Nanobody designs against the peptidase ImmA

The target is ImmA, a zinc-dependent peptidase of the M78 family from Rhizobiaceae; the sequence here may cover just one domain. The site is mostly helical, with adjoining loops, and mixes charged side chains with hydrophobic patches.

Target sequence: MLDEWGTIKSGMNLLPVDVAAIITRLGILYREEPMPREQSGYFRKQGSFFEIGVNSLESPQRKRFTAAHELGHYVLHRDMLEEGEHFDRLFGAAAKANPAYPFAPLHEIQANRFAADILMPADRVIQDFRQLEDLAGVAARYGVSRRAMRIRLESLGQLVPLD

Starting binder, a 124-residue nanobody: QVQLVESGGGLVQAGDSLRLACAASGITELIYYMGWFRQAPGKEREYIARIFWSSGITYYADSVKGRYTISRDNAKNTAYLQMNSLKPEDTANYYCAAYASFLQKGDELTPDYWGQGTQVTVSS

Co-folded model of the target and the binder:
């Protein structure tokens, strides 16, 4: 039993899940800021603290999922990160040897699963889908994209009609 | 990160069957679905079928329902499209596709990776 998991679960009580509030309650720095079109967010270590950023130019649905994905890295993978700002300065001339982003494809899969689990809790999302029978409506209720909701429901064995 | 190579296209007679294969390589653990699309000359690319990679649940466009079957062999990282009772209207370039991301610009379920295509020509 972790205080960390209790904080996360308590934040999942209302829909859409307020991931930014969960991140803040865990003592993680949270930022929304403009980023290049190719970048949706980041996760980094800053001294004894961690920081999650999301691209402010993206839709609320994409920002929510990105934040949950990076929270997944915090929960599951944060021990893989090296020190942030201090290491960047020490390794300035030798920064080429310092990995910028150490996560493997498996870690990305785990973070995506984590995001899906907290944003679209299995039992609730199945119940709501069976009641509404409307992909767009369920996606809106959960504050996620139709793409994310379809993938989630189908991963849970639900038959989702083609649009 | 994912590469897709189609095979099995060719010239056949109306009523014949063909089986297309799509071999995936690279970081294939990312794949949620594999799918097939086709494009006839002068037409827009048309969705045909997709299969959820882990469970095997299949989805079909109405235009091919009952004639085409999508399947997979996870050990070979290969998806198949069995096409039966082919008609001249099925003549097209057939593309394999992979869906590998929860997040994409836009809200639609569209593929992240495409193969180069394999031509199927059905003569009358």
């Amino acid at each position: 039993m972790l205080d960390e998991w209790g904080t996360i679960k308590s934040g999942m009580n209302l829909l859409p899940v307020d991931v930014a509030a969960i991140i803040t309650r865990l003592g993680i720095l949270y930022r929304e800021e403009p980023m290049p079109r190719e970048q949706s967010g980041y996760f980094r270590k800053q001294g004894s603290f961690f920081e999650i950023g999301v691209n402010s130019l993206e839709s609320p649905q994409r920002k929510r999922f990105t934040a949950a994905h990076e929270l997944g890295h915090y929960v599951l993978h944060r021990d893989m990160l090296e020190e942030g700002e201090h290491f960047d300065r020490l390794f300035g001339a030798a920064a080429k040897a310092n990995p910028a982003y150490p996560f493997a494809p498996l870690h990305e899969i785990q973070a995506n699963r984590f995001a899906a689990d907290i944003l679209m809790p299995a039992d609730r999302v199945i119940q709501d889908f069976r009641q509404l029978e409307d992909l767009a409506g369920v996606a809106a209720r959960y504050g996620v994209s139709r793409r994310a909701m379809r993938i989630r429901l189908e991963s849970l064995g639900q038959l989702v009609p083609l649009d | 990160q994912v590469q897709l190579v189609e095979s099995g296209g060719g010239l056949v007679q109306a009523g014949d069957s063909l089986r297309l294969a799509c071999a995936a390589s690279g970081i294939t653990e990312l794949i949620y679905y594999m799918g097939w699309f086709r494009q006839a000359p002068g037409k827009e690319r048309e969705y045909i079928a997709r299969i959820f990679w882990s469970s095997g649940i299949t989805y079909y466009a109405d235009s091919v329902k009952g004639r085409y079957t999508i399947s997979r062999d996870n050990a070979k990282n290969t998806a198949y499209l069995q096409m039966n009772s082919l008609k001249p209207e099925d003549t097209a370039n057939y593309y394999c596709a992979a869906y590998a991301s929860f997040l994409q610009k836009g809200d639609e379920l569209t593929p992240d990776y495409w193969g180069q295509g394999t031509q199927v020509t059905v003569s009358s």

Numbering runs sequentially along each chain and follows no antibody scheme. All structures and binding effects are computed, not measured, and may be mistaken.

At the start, the binder's CDR3 places Phe102 against target Phe65, Asn112, Ala148 and Ile151, while its Asp107 and Asp112 form salt bridges with target Arg146 and Arg147, respectively. Binder Tyr33 in CDR1 and Tyr59 in CDR2 hydrogen-bond to target Glu154. Each design is made from the best one so far, called the reference, and compared with it. All swaps are in the binder.

Ile27→Leu/Tyr59→Lys/Glu108→Gln is predicted to make a poorer binder than the reference. Before the swaps, Ile27 in CDR1 rests on target Pro105, Tyr59 lies against target Glu154 and Leu162, and Glu108 in CDR3 only grazes the site. A flexible lysine may suit that surface less well than a ring, but the design has no reliable pose, and no single swap can be blamed.

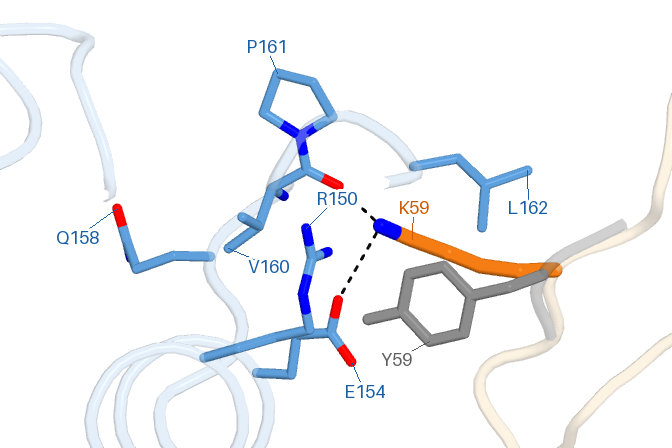
Tyr59→Lys, with the old side chain in gray, the new one in orange, and target residues including Glu154 and Leu162 in blue. Each close-up shows one of several predicted models, with close polar atoms joined by dashes; some don't hold up in repeat predictions, and the text doesn't count them.

The predicted effect of Tyr99→Asp/Phe102→Leu/Leu103→Tyr, all in CDR3, is unfavorable for binding. In the reference, Phe102 and Leu103 share target Phe65, and Tyr99 brushes target Arg147. Shrinking one hydrophobic side chain while enlarging its neighbor may upset their joint fit, though the new arrangement cannot be modelled with confidence.

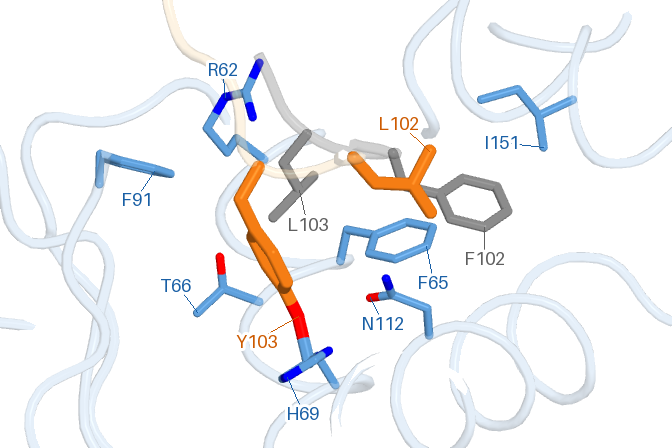
Phe102→Leu/Leu103→Tyr near target Arg62, Phe65, Asn112 and Ile151.

For binding to the target, Tyr32→Phe/Phe102→Glu/Gln104→Met is expected to be detrimental. Tyr32 in CDR1 originally leans on target Ile151, and Gln104 in CDR3 hydrogen-bonds to target Arg147 and, through its backbone, to Arg62. Methionine lacks glutamine's amide, and Glu102 would bring a charge to a largely nonpolar patch. Either could hurt, but no dependable pose shows how.

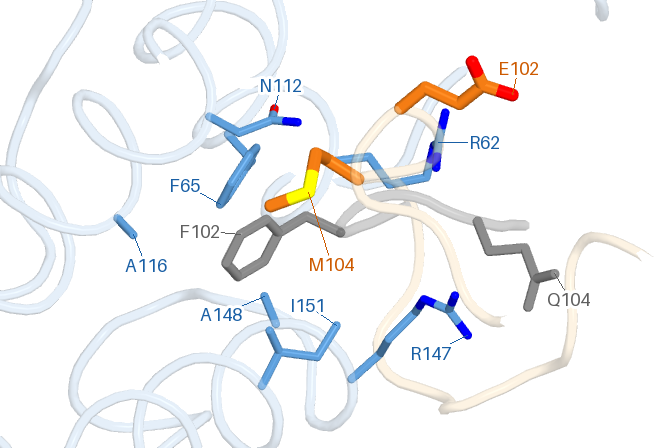
Phe102→Glu/Gln104→Met laid onto the reference pose, with target Arg62, Phe65, Arg147 and Ile151.

With Gln104→Phe/Asp107→Glu/Leu109→Tyr in CDR3, the design is predicted to bind less well than the reference. Its pose is uncertain, leaving only the old contacts as a guide. Phenylalanine cannot repeat the side-chain hydrogen bond from Gln104 to target Arg147. Glutamate keeps the charge of Asp107, but may be too long to meet both the backbone and side chain of target Arg146. Leu109 has little contact to lose.

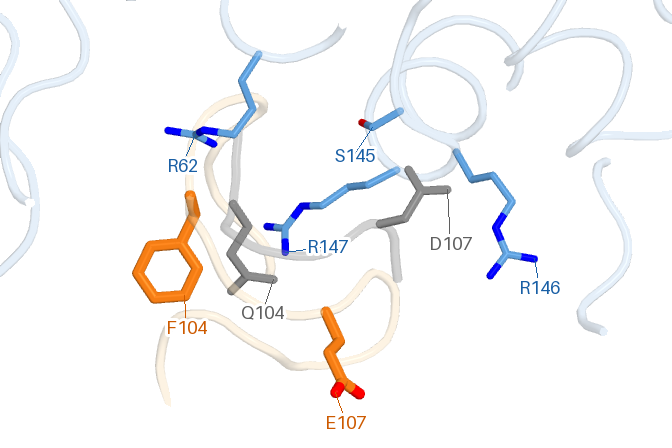
Gln104→Phe/Asp107→Glu beside target Arg62, Arg146 and Arg147.

The computed effect of Tyr99→Leu/Leu103→Val/Asp112→Glu on binding is unfavorable. Valine shortens the side chain that reaches target Phe65, glutamate lengthens the one paired with target Arg147, and position 99 is peripheral. CDR3 may be sensitive to such changes of shape, although this design cannot be placed securely on the target.

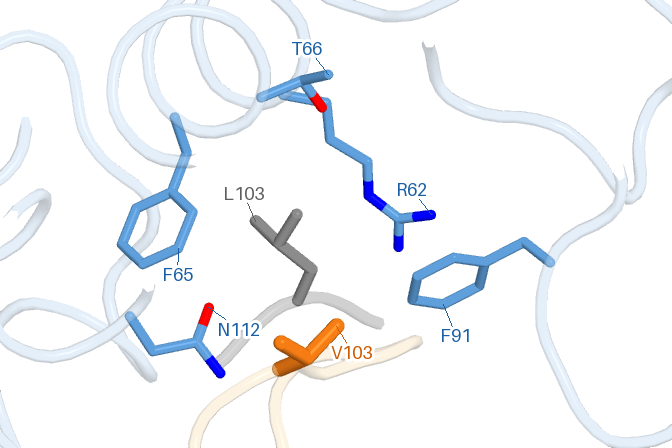
Leu103→Val with target Arg62, Phe65 and Phe91.

For binding, Lys105→Leu is predicted to be neutral, so the starting design remains the reference. This CDR3 lysine skims target Arg37 and Arg62, and the leucine skims only Arg62. Removing a positive charge near arginines could ease repulsion, but the contact is probably too slight to matter.

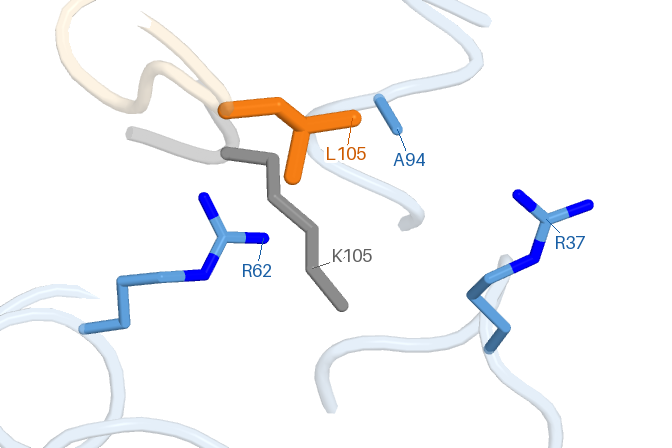
Lys105→Leu near target Arg37, Arg62 and Ala94.

Phe52→Tyr/Tyr99→His/Ser101→Glu is expected to give a weaker binder than the reference. Phe52 in CDR2 sits against target Glu154 and Ser155, while the backbone of Ser101 in CDR3 hydrogen-bonds to target Arg147, which Tyr99 hardly reaches. The added hydroxyl or the longer glutamate might crowd the interface, but without a trustworthy pose the cause stays open.

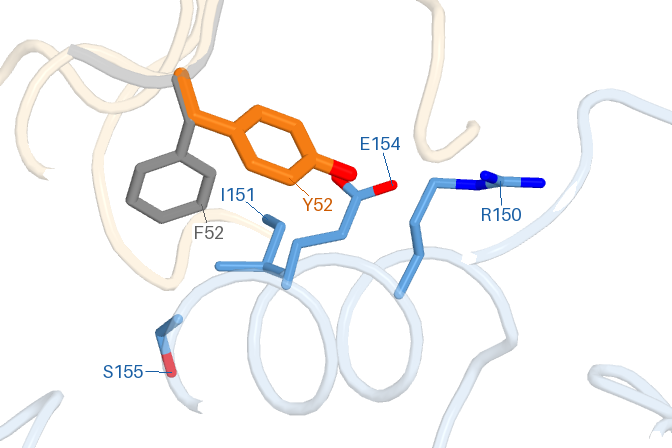
Phe52→Tyr laid onto the reference pose, beside target Ile151, Glu154 and Ser155.

The predicted effect of Gly106→Asp is strongly favorable for binding, and this design becomes the reference. Neither residue at this CDR3 position keeps a steady contact with the target, so direct contacts do not explain the gain. Aspartate restricts the backbone more than glycine and may steady the loop, and its charge may complement the arginine-rich site from a distance.

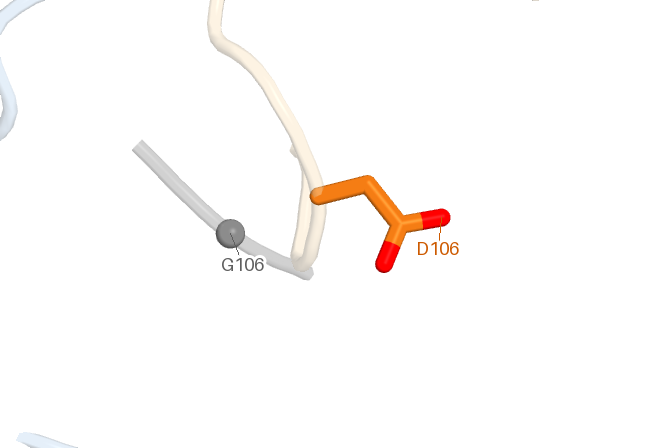
Gly106→Asp, with no target residue near enough to be drawn.

For binding to the target, Tyr32→Leu is computed to be highly detrimental. In the current reference, Tyr32 hydrogen-bonds to target Asn112 as well as resting on Ile151. Leucine has neither the hydroxyl nor the reach to do both, which may matter with the surrounding loops as they stand. No convincing pose emerges.

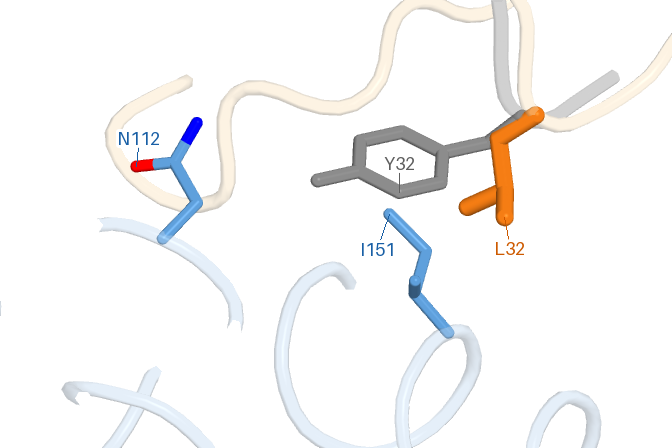
Tyr32→Leu beside target Asn112 and Ile151.

Tyr32→Leu/Phe52→Met/Leu103→Asp is expected to make a better binder than the reference, and all three swaps carry forward. Leu32 keeps the contact with target Ile151 but loses the bond to Asn112, and Met52 covers target Glu154 and Ser155 as the ring did. Asp103 stays against target Arg62 and Phe65 and adds a salt bridge to that arginine.

Elsewhere, binder Ser55 gains a hydrogen bond to the backbone of target Glu154, and binder Ile57 meets target Gly157 and Gln158, while binder Thr110 and Asp112 lose their bonds to target Arg147. The companion swaps evidently offset a leucine that is costly alone. The new salt bridge is a plausible reason, but its share cannot be separated from that of Met52.

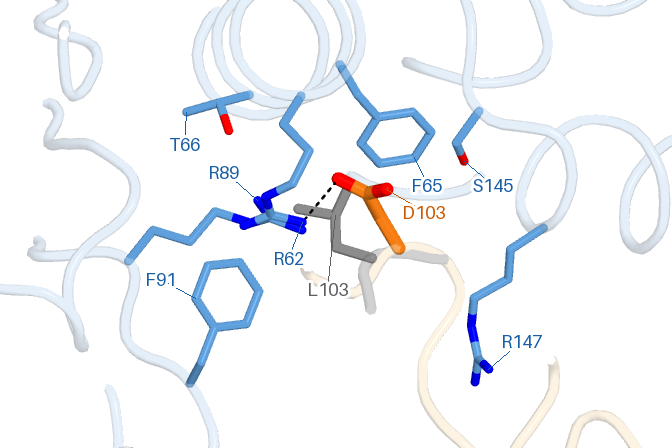
Leu103→Asp among target Arg62, Phe65, Arg89 and Arg147.

The expected effect of Leu109→Gln on binding is strongly unfavorable. Leu109 now nestles against target Arg147 and Ile151, whereas glutamine only brushes Arg147. Binder Asp107 also loses its packing against target Arg146 and its hydrogen bond to that residue's backbone. In this reference, the leucine's nonpolar contact seems to help seat the adjoining stretch of CDR3.

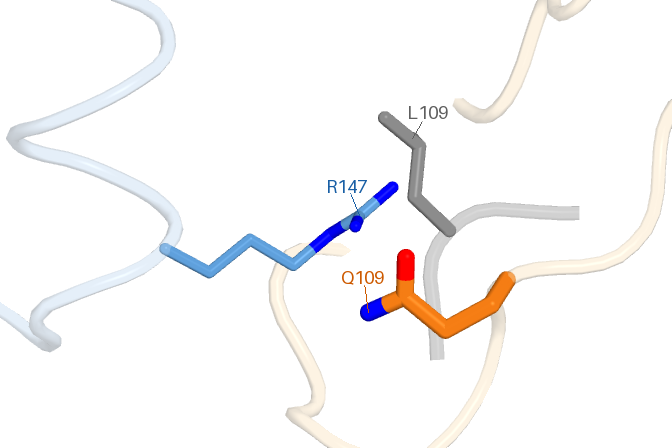
Leu109→Gln near target Arg147, with the old binder laid onto the new pose.

For binding, Arg50→Ile/Phe102→Val/Tyr113→Asp is predicted to be severely detrimental. Phe102 in the reference is surrounded by target residues including Phe65, Ala116, Met120 and Ile151, a space valine would probably underfill. Replacing Arg50 in CDR2 removes a positive charge near target Arg150, but also a salt bridge to Glu154. Tyr113 in CDR3 merely grazes target Lys96. The new pose is unresolved, as is each swap's share of the loss.

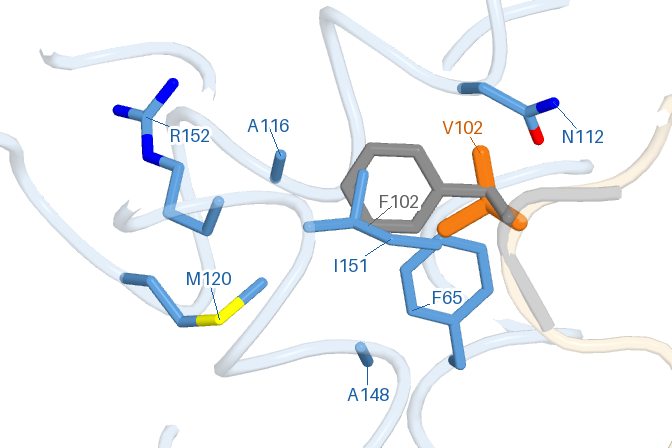
Phe102→Val among target Phe65, Ala116, Met120, Ala148 and Ile151.

With Trp53→Arg/Ser101→Asp/Glu108→Lys, the design is predicted to bind better than the reference and takes its place. Position 53 in CDR2 has no lasting target contact before or after. Position 108 keeps its backbone hydrogen bond to target Arg147 despite the charge reversal, while position 101 trades its own for packing against target Asn112. Binder Met52 gains target Ile151, binder Tyr59 gains target Val160, and binder Phe102 leaves target Phe65 and Ala116 for Lys96. This suggests a resettled interface, with no one swap clearly responsible.

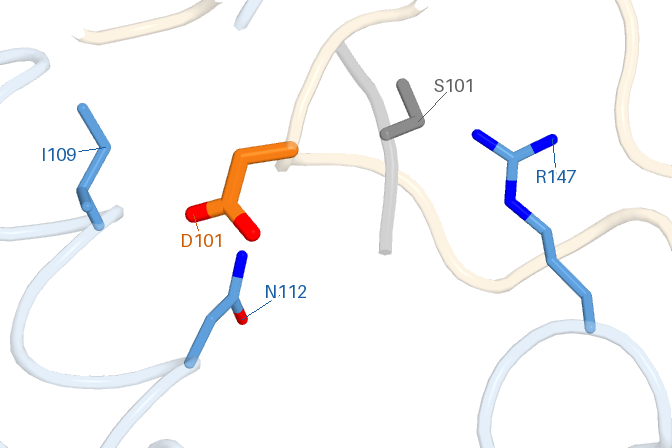
Ser101→Asp with target Ile109, Asn112 and Arg147.

The modelled effect of Ser54→Val/Tyr59→Ser/Leu109→Gln is neutral for binding, and the reference stays. Position 54 in CDR2 loses only a faint touch on target Ser155. Ser59 keeps target Leu162 but gives up the tyrosine's hydrogen bonds to Glu154 and the Val160 backbone; the contacts do not explain why this costs so little. Gln109 again makes only light contact, perhaps tolerated because the leucine it replaces now rests on target Arg150 instead of Arg147 and Ile151.

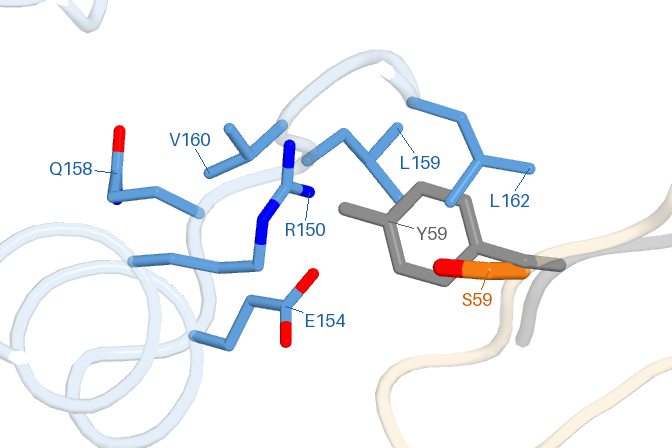
Tyr59→Ser near target Glu154, Val160 and Leu162.

For binding to the target, Tyr33→Glu/Tyr59→Ile/Asp101→Glu is expected to be highly detrimental. Both tyrosines' hydrogen bonds to target Glu154 disappear. Glu33 pairs with target Arg150 but puts a negative charge beside Glu154, Ile59 rests on target Leu159, and Glu101 pairs with target Arg113. The new salt bridges apparently cannot compensate. Since Tyr59 can be replaced without a net cost in the preceding design, disruption around position 33 is a reasonable but unproven suspect.

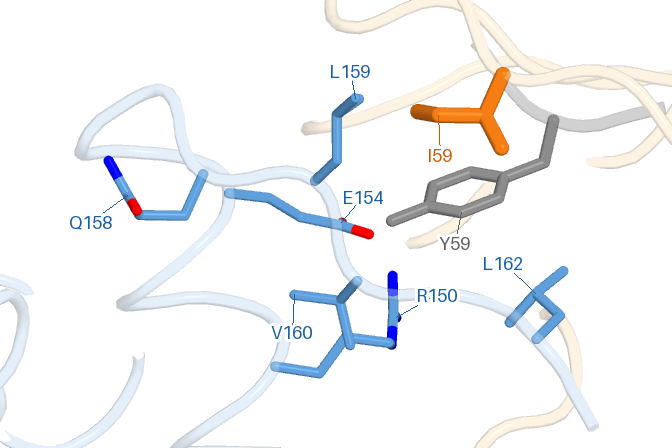
Tyr59→Ile near target Glu154, Leu159 and Leu162.

Asp107→Lys is predicted to yield a poorer binder than the reference. The aspartate holds target Arg146 through a salt bridge, packing and a hydrogen bond to its backbone, and also bonds backbone to backbone with target Arg147. Lysine retains only a glancing contact with Arg147, consistent with repulsion by these arginines. A new hydrogen bond from binder Asp106 to target Ser145 appears insufficient to make up the loss.

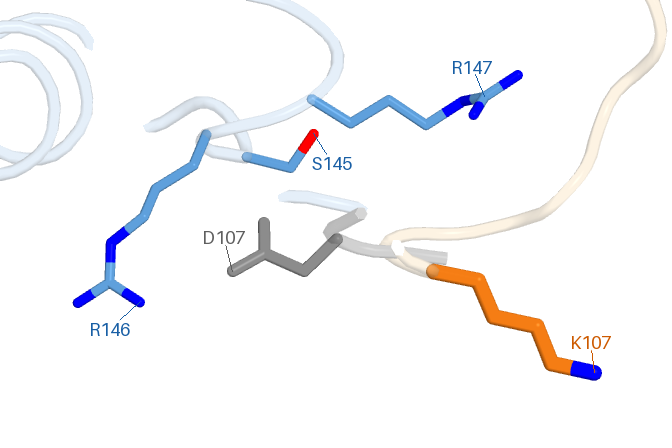
Asp107→Lys beside target Ser145, Arg146 and Arg147.

The best design overall carries Tyr32→Leu/Phe52→Met/Trp53→Arg/Ser101→Asp/Leu103→Asp/Gly106→Asp/Glu108→Lys. It is predicted to bind far better than the start, with moderate confidence in the modelled interface.

Final sequence: QVQLVESGGGLVQAGDSLRLACAASGITELILYMGWFRQAPGKEREYIARIMRSSGITYYADSVKGRYTISRDNAKNTAYLQMNSLKPEDTANYYCAAYADFDQKDDKLTPDYWGQGTQVTVSS

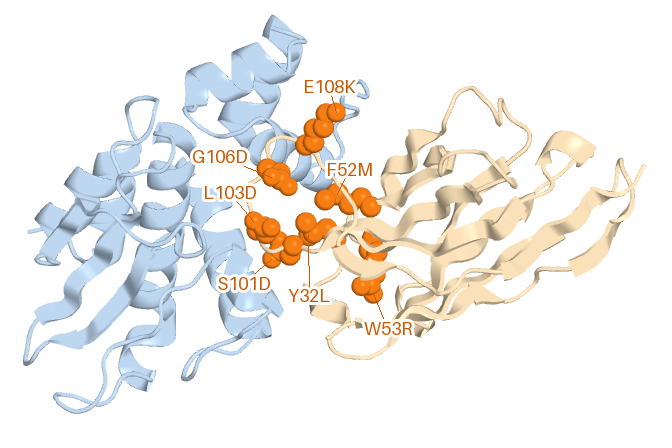
The whole final complex, with the target in pale blue, the binder in pale orange and the side chains that differ from the start as orange spheres.

The predictions favor a binder that meets the target's arginines with an aspartate-rich CDR3. Single swaps give the clearest support to Asp107, which grips target Arg146, and Asp106, which seems to help indirectly. Asp101 and Asp103 arrive only in combinations, and Asp103 ends up bonding to target Arg147 through its backbone, without the earlier salt bridge. Net charge is not the whole story, since the best design also gains Arg53 and Lys108.

Around target Ile151 and Glu154, the predictions favor nonpolar side chains at binder positions 32 and 52 and uncharged hydrogen-bond donors such as Tyr33 and Ser55, with Ile57 and the more replaceable Tyr59 covering the adjoining target loop. They argue against a positive charge at 107 and, less directly, an acid at 33. Phe102 is worth keeping, as every design replacing it fares worse, though always with other swaps present. Leu32 and Gln109 are each costly alone yet tolerated in another setting, so both need judging together with the loops around them.